The target is the vitamin B12-binding protein from Enterobacterales.

Target sequence: MDQLASFGIPIFYADAKNIDEIAQSLDALAQYSPHPEQAHQAAASLRQQVDELKTRYASNSPRPVLLQFGTQPLFTSSAATLQSQVLSLCGAENIFADSPVPWPQVSREQVLVRKPQAIVISGNAQQIANVKAFWGPQLDVPVIALEEDWFNRAGPRIMLAAQSLCGQLAEIH

Starting binder, a nanobody numbered sequentially along its chain: QVQLVESGGGLVQAGGSLRLSCAASGFTISKYVIYWYRQAPGKEREWVAAIPQMFDRIEYADSVKGRFTISRDNAKNTVYLQMNSLKPEDTAVYYCYVQNDDEYWGQGTQVTVSA

This is the structural model for those sequences.
């Protein structure tokens, strides 16, 4: 059984402020599980994956990345969001980490000035094509799409998005 | 035309609760990030809660976490702010806000929390 998939109850994780709190929520689920040890093992596995990603992908020169959500309007996220914390696991820099609000709307000019080297979205090949067409020649960088059910949900499956993102970012040269 | 209309403010004693409503027209709230802001006398407007369209995690300012809850009813095109355990420092005019090409603010609703 995929332990992460078995604990995909989104309402239980809605208050998690960071990935460590998702692991704490898994430990808390043990009291309601017919197999409490499996919940504790899932929490331990999640914590281990976080430590492994941070160690493997640590960088003294983090790659600047745009987290892009939509095109019209163009939204991004700040350091407070789980999506930005996933970038941090991969040793990447969120170009809008310092936003005073969690979900700022930004202009093309604000993005271009910050010179991202990659764009991360949630979606599929169609959304990649839409994002590339949106930018045209003004910003010609890799676009990485993550599975929406992994990346957009506050739960343990966010680690599947993190694994995918870190791997894909490491392939950019 | 985009409009936002807040209601539900009033006077309440510390420890009390209020529920604010923001009725939206001219756009579909489920397609946008909706914010609640507040402005205390003599202070700048500050955000307190944000409900995104595509994520299940809602964001709150540290000063209201655990006490305030933002929610929406897409059928009524309305956003709510449930405010519990109110403190005198929560006294402010509360605004809902959306950026839909331009910035749109409601007219605000006064919340006053007495000691």
């Amino acid at each position: 059984m995929d332990q992460l998939a078995s604990f995909g109850i989104p309402i239980f994780y809605a208050d998690a402020k960071n990935i460590d709190e998702i692991a704490q929520s898994l430990d808390a689920l043990a009291q309601y599980s017919p197999h409490p040890e499996q919940a504790h093992q899932a929490a331990a596995s999640l914590r281990q994956q976080v430590d492994e990603l941070k160690t493997r992908y640590a960088s003294n020169s983090p790659r600047p990345v745009l987290l892009q959500f939509g095109t019209q309007p163009l939204f991004t996220s700040s350091a407070a969001t789980l999506q930005s914390q996933v970038l941090s696991l991969c040793g990447a820099e969120n170009i809008f980490a310092d936003s005073p609000v969690p979900w700022p709307q930004v202009s093309r000019e604000q993005v271009l000035v910050r010179k991202p080297q990659a764009i991360v979205i949630s979606g599929n090949a169609q959304q990649i094509a839409n994002v590339k067409a949106f930018w045209g020649p003004q910003l010609d960088v890799p676009v990485i799409a993550l599975e929406e059910d992994w990346f957009n949900r506050a739960g343990p499956r966010i680690m599947l998005a993190a694994q995918s993102l870190c791997g894909q970012l490491a392939e950019i040269h | 035309q985009v409009q936002l209309v807040e209601s539900g403010g009033g006077l309440v004693q510390a420890g009390g609760s209020l529920r604010l409503s923001c009725a939206a027209s001219g756009f579909t709230i489920s397609k946008y990030v909706i914010y609640w802001y507040r402005q205390a006398p003599g202070k700048e407007r500050e955000w307190v809660a944000a409900i995104p369209q595509m994520f299940d995690r809602i964001e709150y300012a540290d000063s209201v976490k655990g006490r305030f809850t933002i929610s929406r009813d897409n059928a009524k095109n309305t956003v709510y702010l449930q405010m519990n355990s109110l403190k005198p420092e929560d006294t402010a005019v509360y605004y809902c806000y959306v950026q839909n090409d331009d910035e749109y603010w409601g007219q605000g609703t006064q919340v006053t929390v007495s000691a």

Structures and effects alike are computed, not measured: each effect is read from how a structure prediction model scores the interface before and after a change.

## Trial 1: asparagine in place of Asp56

The substitution of asparagine for Asp56, in the second CDR loop, is predicted to be strongly harmful. In the starting design, the reference here, the Asp56 side chain lies against the target's Arg153 and Ala154 and hydrogen-bonds to the backbone of Ala154. The asparagine variant has no confidently predicted placement, so its contacts cannot be compared. A likely reason is charge: asparagine is similar in size to aspartate but lacks the negative charge that suits the nearby Arg153. The reference is unchanged.

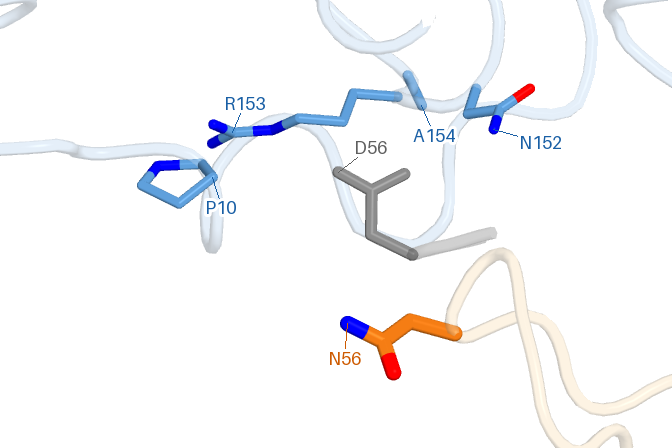
Close-up of asparagine in place of Asp56, with the old side chain in gray, the new one in orange and the target's Pro10, Asn152, Arg153 and Ala154 in blue. Dashes in these pictures mark polar contacts in a single prediction; a bond that most other predictions lack is treated as absent in the text.

## Trial 2: asparagine in place of Glu59

Asparagine in place of Glu59, near the end of the same loop, is also predicted to be harmful, by a large margin. In the reference, Glu59 rests on the target's Pro102 and Trp103. With asparagine, the model does not settle on a reliable pose. Asparagine is shorter than glutamate and still polar, so it probably covers less of this largely nonpolar surface. Glu59 stays in the reference.

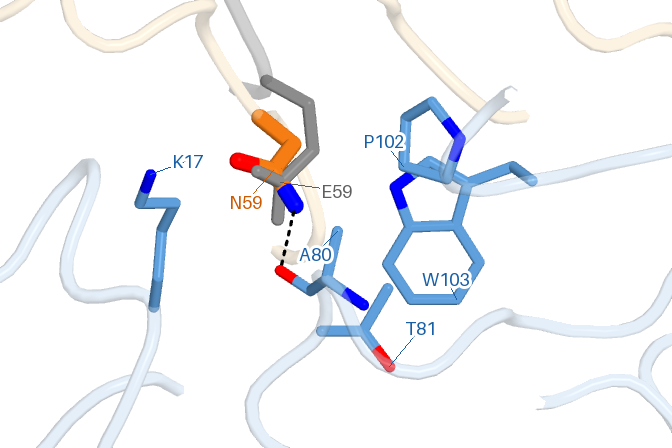
Close-up of asparagine in place of Glu59, with the target's Lys17, Ala80, Thr81, Pro102 and Trp103.

## Trial 3: phenylalanine in place of Met54, leucine in place of Phe55

Two neighbors in the second CDR loop change together, and the pair is predicted to be helpful. Met54 touches only the target's Phe69, whereas Phe54 reaches Phe69, Phe75 and Trp103. Leu55 keeps the contacts of Phe55 with Phe69, Trp103 and Asn152 but gives up the one with Gln83. Elsewhere, the binder's Asp62 gains a salt bridge with the target's Lys17, while Trp47 loses its contact with Val101. An aromatic side chain at position 54 plausibly suits the aromatic residues around it, though the trial does not separate the two substitutions. Both carry forward into a new reference.

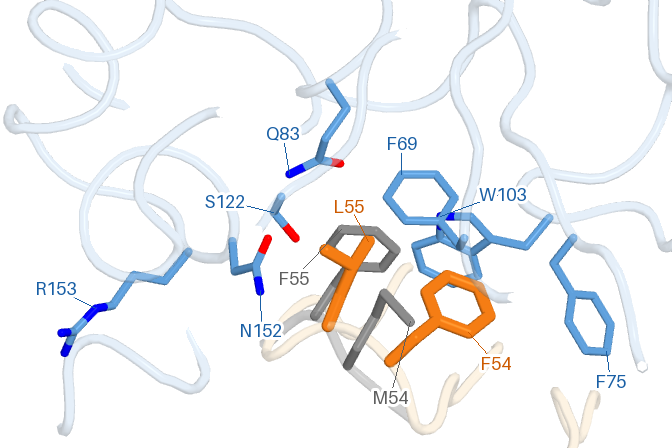
Close-up of phenylalanine in place of Met54 and leucine in place of Phe55, with the target's Phe69, Phe75, Gln83, Trp103, Ser122, Asn152 and Arg153.

## Trial 4: threonine in place of Ala50, lysine in place of Arg57

This pair, again in the second CDR loop, is predicted to be strongly harmful. In the reference, Ala50 sits against the target's Trp103. Arg57 contacts Trp103, Arg153 and Ala154, and its side chain hydrogen-bonds to the backbone of Ala14 and Ala16. No trustworthy pose emerges for the double variant. Threonine is bulkier than alanine and lysine lacks arginine's broad, flat end, so either could be at fault; the pair alone cannot say which. Neither is kept.

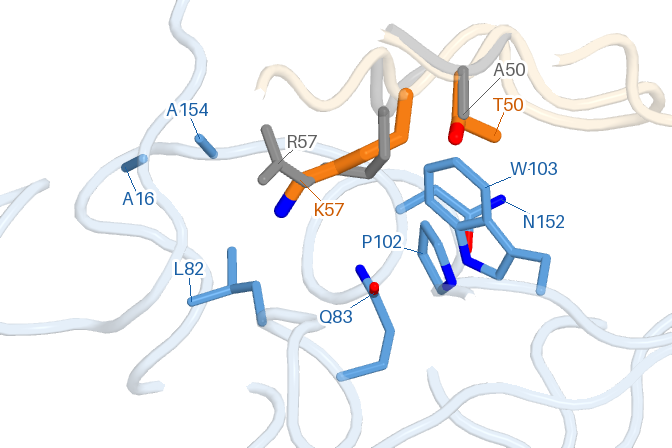
Close-up of threonine in place of Ala50 and lysine in place of Arg57, laid onto the earlier design's pose, with the target's Ala16, Leu82, Gln83, Pro102, Trp103, Asn152 and Ala154.

## Trial 5: leucine in place of Phe54

Leucine in place of Phe54 is predicted to be harmful, and the effect is large. Phe54 lies among the target's Phe69, Phe75 and Trp103; the leucine variant is not placed with confidence. Leucine is greasy too, but it is smaller and not aromatic, so it probably fills this aromatic site less well. The reference keeps Phe54.

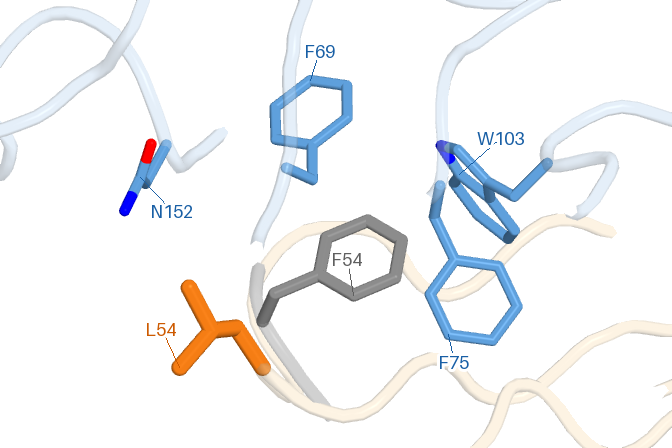
Close-up of leucine in place of Phe54, laid onto the earlier design's pose, with the target's Phe69, Phe75, Trp103 and Asn152.

## Trial 6: threonine in place of Tyr32, isoleucine in place of Val33

These two substitutions in the first CDR loop are, as a pair, predicted to be strongly harmful. In the reference, Tyr32 covers the target's Pro73 and Phe75, and Val33 contacts Phe75 and Trp103. The changed loop gives no dependable pose. Threonine removes a large aromatic surface while isoleucine adds only a little bulk, so the loss of Tyr32 is the likelier problem, but the two are not tested apart. The reference stands.

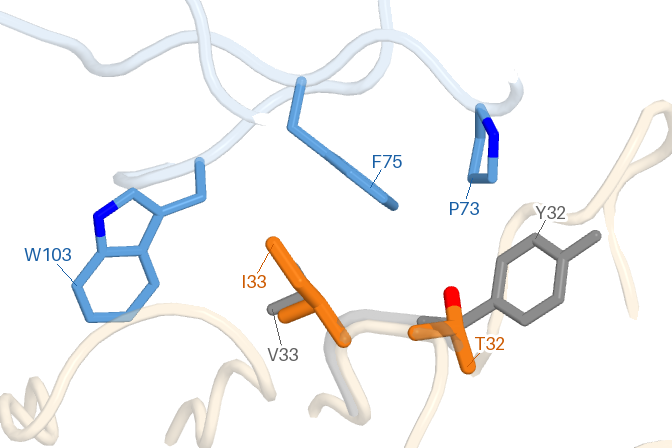
Close-up of threonine in place of Tyr32 and isoleucine in place of Val33, with the target's Pro73, Phe75 and Trp103.

## Trial 7: leucine in place of Glu59

Leucine in place of Glu59 is predicted to be helpful. The contacts at this position are the same before and after: the target's Pro102 and Trp103. Elsewhere, the binder's Gln99 no longer rests on Gln105, and Lys65 comes close to Lys17, a pairing of like charges. The gain therefore probably comes from the character of the side chain, since a greasy leucine suits proline and tryptophan better than a charged glutamate. Leu59 joins the reference.

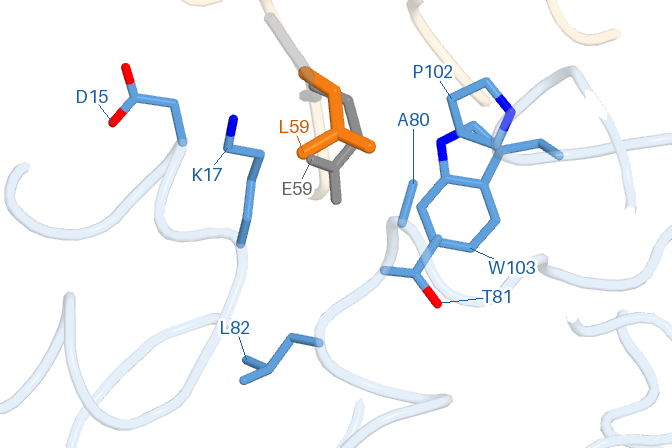
Close-up of leucine in place of Glu59, with the target's Asp15, Lys17, Ala80, Thr81, Leu82, Pro102 and Trp103.

## Trial 8: methionine in place of Phe54, glutamate in place of Leu59

Both positions return to their starting residues, while Leu55 remains. The combination is predicted to be strongly harmful. It replaces Phe54, which touches Phe69, Phe75 and Trp103 on the target, and Leu59, which touches Pro102 and Trp103. The model finds no firm pose for it. Since an earlier reference carries Glu59 alongside Phe54 with a well-defined interface, the loss of the aromatic ring at position 54 probably matters here. The reference keeps Phe54 and Leu59.

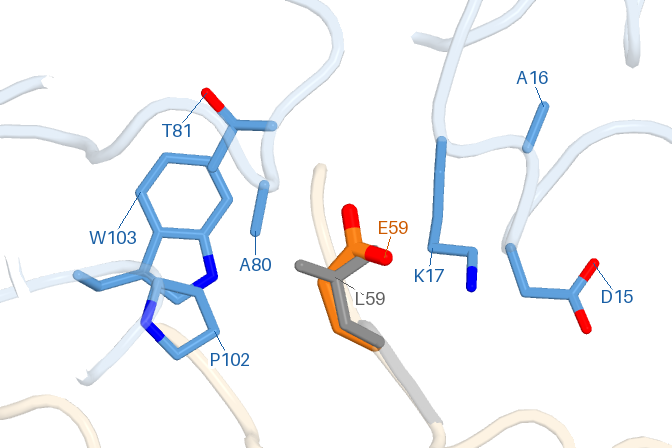
Close-up of glutamate in place of Leu59, laid onto the earlier design's pose, with the target's Asp15, Ala16, Lys17, Ala80, Thr81, Pro102 and Trp103.

## Trial 9: tyrosine in place of Phe54, valine in place of Ile58

A large harmful effect is predicted for this pair. Phe54 has its usual three aromatic partners, Phe69, Phe75 and Trp103, while Ile58 only grazes the target's Ala14 and Asp15. The variant's pose is uncertain. Tyrosine keeps the ring but adds a polar hydroxyl, which may be unwelcome among greasy neighbors; a share of the harm from valine cannot be excluded. Neither substitution is adopted.

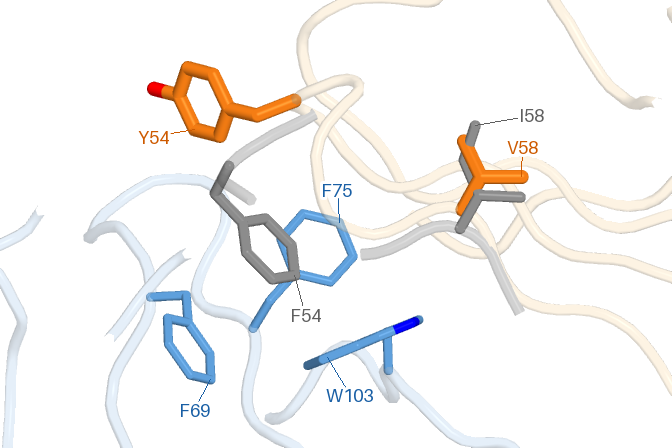
Close-up of tyrosine in place of Phe54 and valine in place of Ile58, laid onto the earlier design's pose, with the target's Phe69, Phe75 and Trp103.

## Trial 10: threonine in place of Gln99

Threonine in place of Gln99, in the third CDR loop, is predicted to be strongly harmful. The Gln99 side chain hydrogen-bonds to the backbone of the target's Gln105, whereas Thr99 only rests against that residue. The neighboring Asp101 also loses its hydrogen bonds to Gln105, one from its backbone and one from its side chain. Threonine is probably too short to replace glutamine here. Gln99 stays.

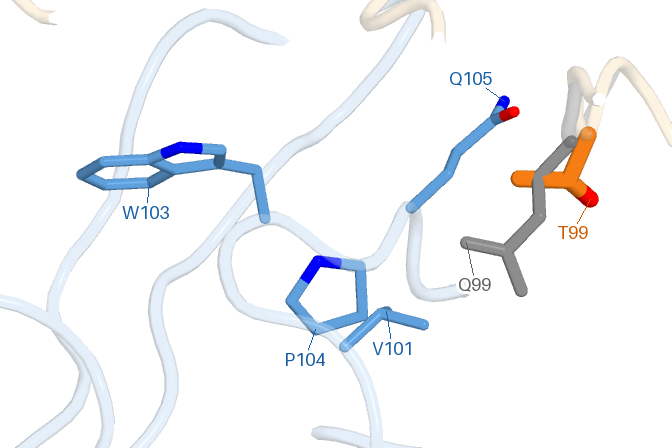
Close-up of threonine in place of Gln99, with the target's Val101, Trp103, Pro104 and Gln105.

## Trial 11: histidine in place of Tyr35

Histidine in place of Tyr35, in the first CDR loop, is predicted to be harmful by a wide margin. Tyr35 lies on the target's Val101 and Pro102, and its side chain hydrogen-bonds to the backbone of Trp103. No clear pose is available for the variant. Histidine is smaller and more polar, a probable mismatch for valine and proline. The reference does not change.

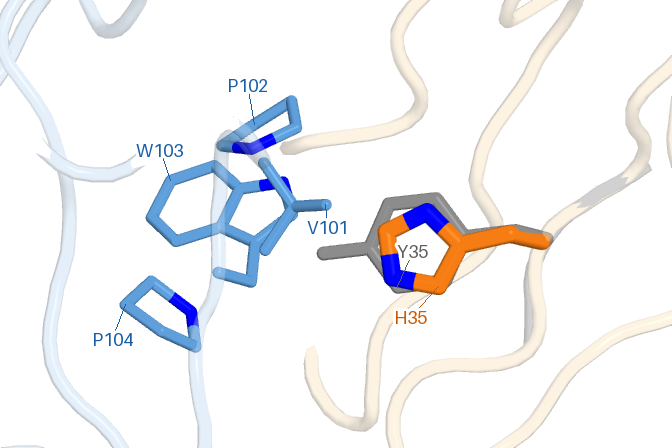
Close-up of histidine in place of Tyr35, laid onto the earlier design's pose, with the target's Val101, Pro102, Trp103 and Pro104.

## Trial 12: lysine in place of Arg57

On its own, lysine in place of Arg57 is predicted to be strongly harmful. This time the variant's contacts can be read. Lys57 keeps the side-chain hydrogen bonds to the backbone of the target's Ala14 and Ala16, but loses contact with Trp103, Asn152 and Arg153. The slimmer lysine probably covers too little surface. It is therefore enough to account for harm in trial 4, where the part played by threonine at position 50 remains unknown. Arg57 is retained.

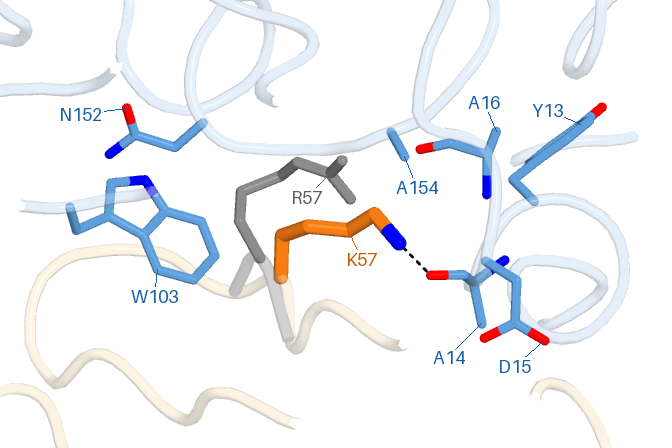
Close-up of lysine in place of Arg57, with the target's Tyr13, Ala14, Asp15, Ala16, Trp103, Asn152 and Ala154.

## Trial 13: proline in place of Phe54

Proline in place of Phe54 is predicted to be harmful, again strongly. The reference side chain meets the target's Phe69, Phe75 and Trp103, and the proline variant cannot be placed reliably. Proline is much smaller and has no aromatic ring, so it probably leaves this site poorly filled. Phe54 remains.

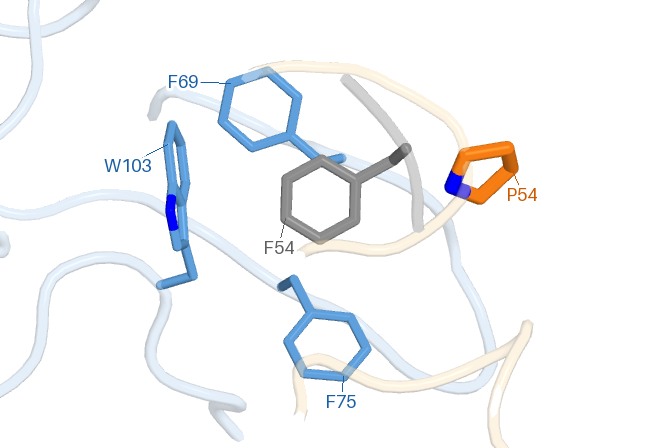
Close-up of proline in place of Phe54, laid onto the earlier design's pose, with the target's Phe69, Phe75 and Trp103.

## Trial 14: lysine in place of Tyr32, glutamate in place of Leu59

Together these substitutions are predicted to be strongly harmful. Tyr32 covers the target's Pro73 and Phe75, and Leu59 covers Pro102 and Trp103; the double variant yields no secure pose. Glu59 alone is already known from an earlier reference, which is less favorable but well defined. Much of the harm therefore probably comes from lysine, which puts a charge where an aromatic ring meets proline and phenylalanine. The reference is untouched.

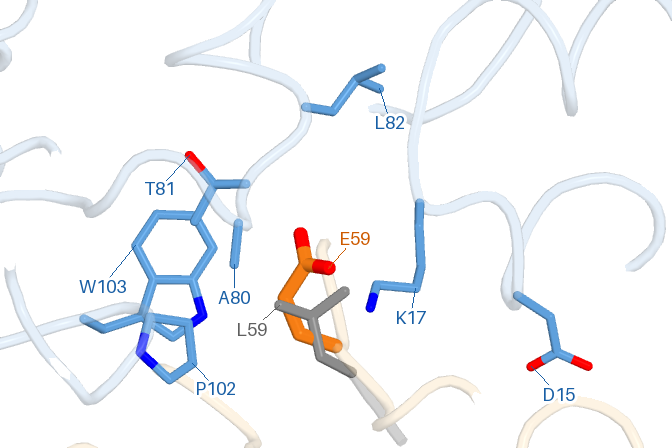
Close-up of glutamate in place of Leu59, with the target's Asp15, Lys17, Ala80, Thr81, Leu82, Pro102 and Trp103.

## Trial 15: serine in place of Gln53

Serine in place of Gln53, in the second CDR loop, is predicted to be helpful. Neither residue holds a lasting contact with the target, so the contacts do not explain the gain. Ser53 enters the reference.

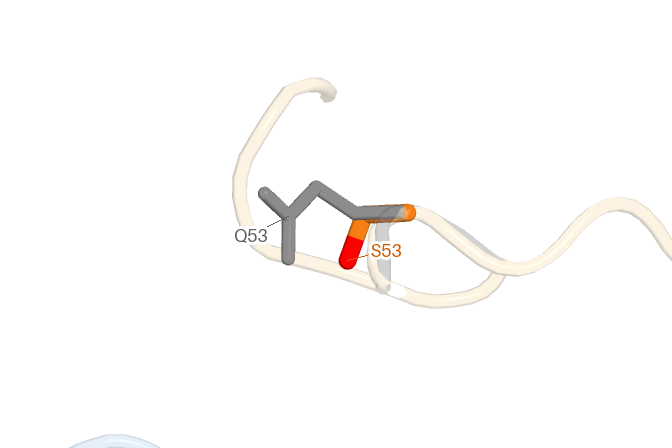
Close-up of serine in place of Gln53, where no target residue is close enough to be drawn.

## Trial 16: isoleucine in place of Tyr35, tyrosine in place of Arg57

This pair is predicted to be helpful. Ile35 gives up the side-chain hydrogen bond to the backbone of the target's Trp103 and only skims Val101 and Pro102. Tyr57 keeps the contacts of Arg57 with Trp103, Asn152, Arg153 and Ala154, adds Leu82 and Gln83, and hydrogen-bonds through its side chain to the backbone of Arg153. The wider contact of Tyr57 probably outweighs what position 35 loses, though neither substitution is tested alone. Both are carried into the reference.

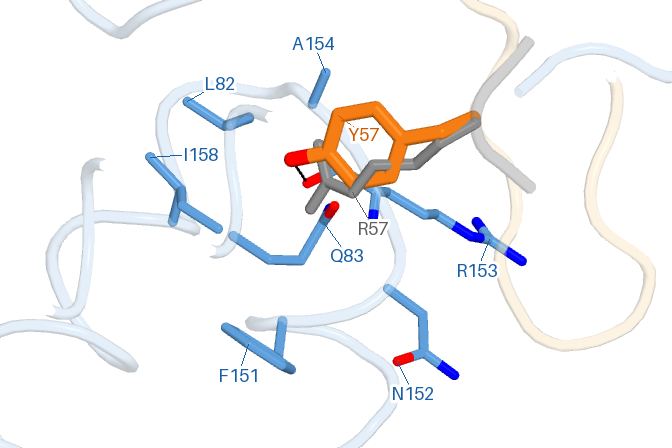
Close-up of tyrosine in place of Arg57, with the target's Leu82, Gln83, Phe151, Asn152, Arg153, Ala154 and Ile158.

## Final design

The reference after trial 16 is the best design overall. It is predicted to be far better than the start, with a confidently modelled interface.

Final binder sequence: QVQLVESGGGLVQAGGSLRLSCAASGFTISKYVIIWYRQAPGKEREWVAAIPSFLDYILYADSVKGRFTISRDNAKNTVYLQMNSLKPEDTAVYYCYVQNDDEYWGQGTQVTVSA

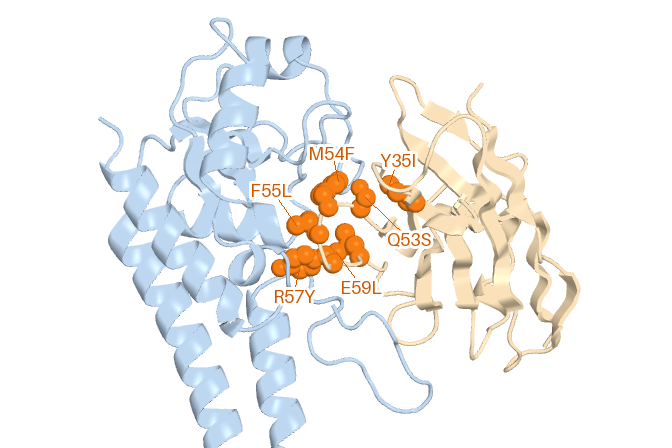
The whole final complex, with the target in pale blue, the binder in pale orange and the side chains that differ from the start as orange spheres.

## What this target wants from a binder

The predictions favor a greasy, largely aromatic center with polar contacts around it. Position 54 is the clearest case: phenylalanine suits the target's Phe69, Phe75 and Trp103, while leucine and proline each fail alone, and methionine and tyrosine fail in company with other changes. Beside it, Leu55 is favored only as part of a pair with Phe54. Position 59 wants a greasy side chain against Pro102 and Trp103: leucine is favored over glutamate, and asparagine is to be avoided.

Position 57 needs a broad side chain. Tyrosine does well there, arriving together with Ile35, whereas lysine is too slight. Position 35 tolerates isoleucine in that pairing but not histidine. In the first CDR loop, keeping Tyr32 and Val33 is the safer course, since both pairs that remove Tyr32 are harmful.

At the edges, specific polar groups matter. Position 56 needs the negative charge of aspartate, which forms a salt bridge with Arg153 in the final model. Position 99 needs the reach of glutamine to hydrogen-bond with the backbone of Gln105. Asp62 and Lys65, never varied, form salt bridges with the target's Lys17 and Glu21 in the final model and are reasonable to keep. Serine at position 53 is favored for reasons the contacts do not show.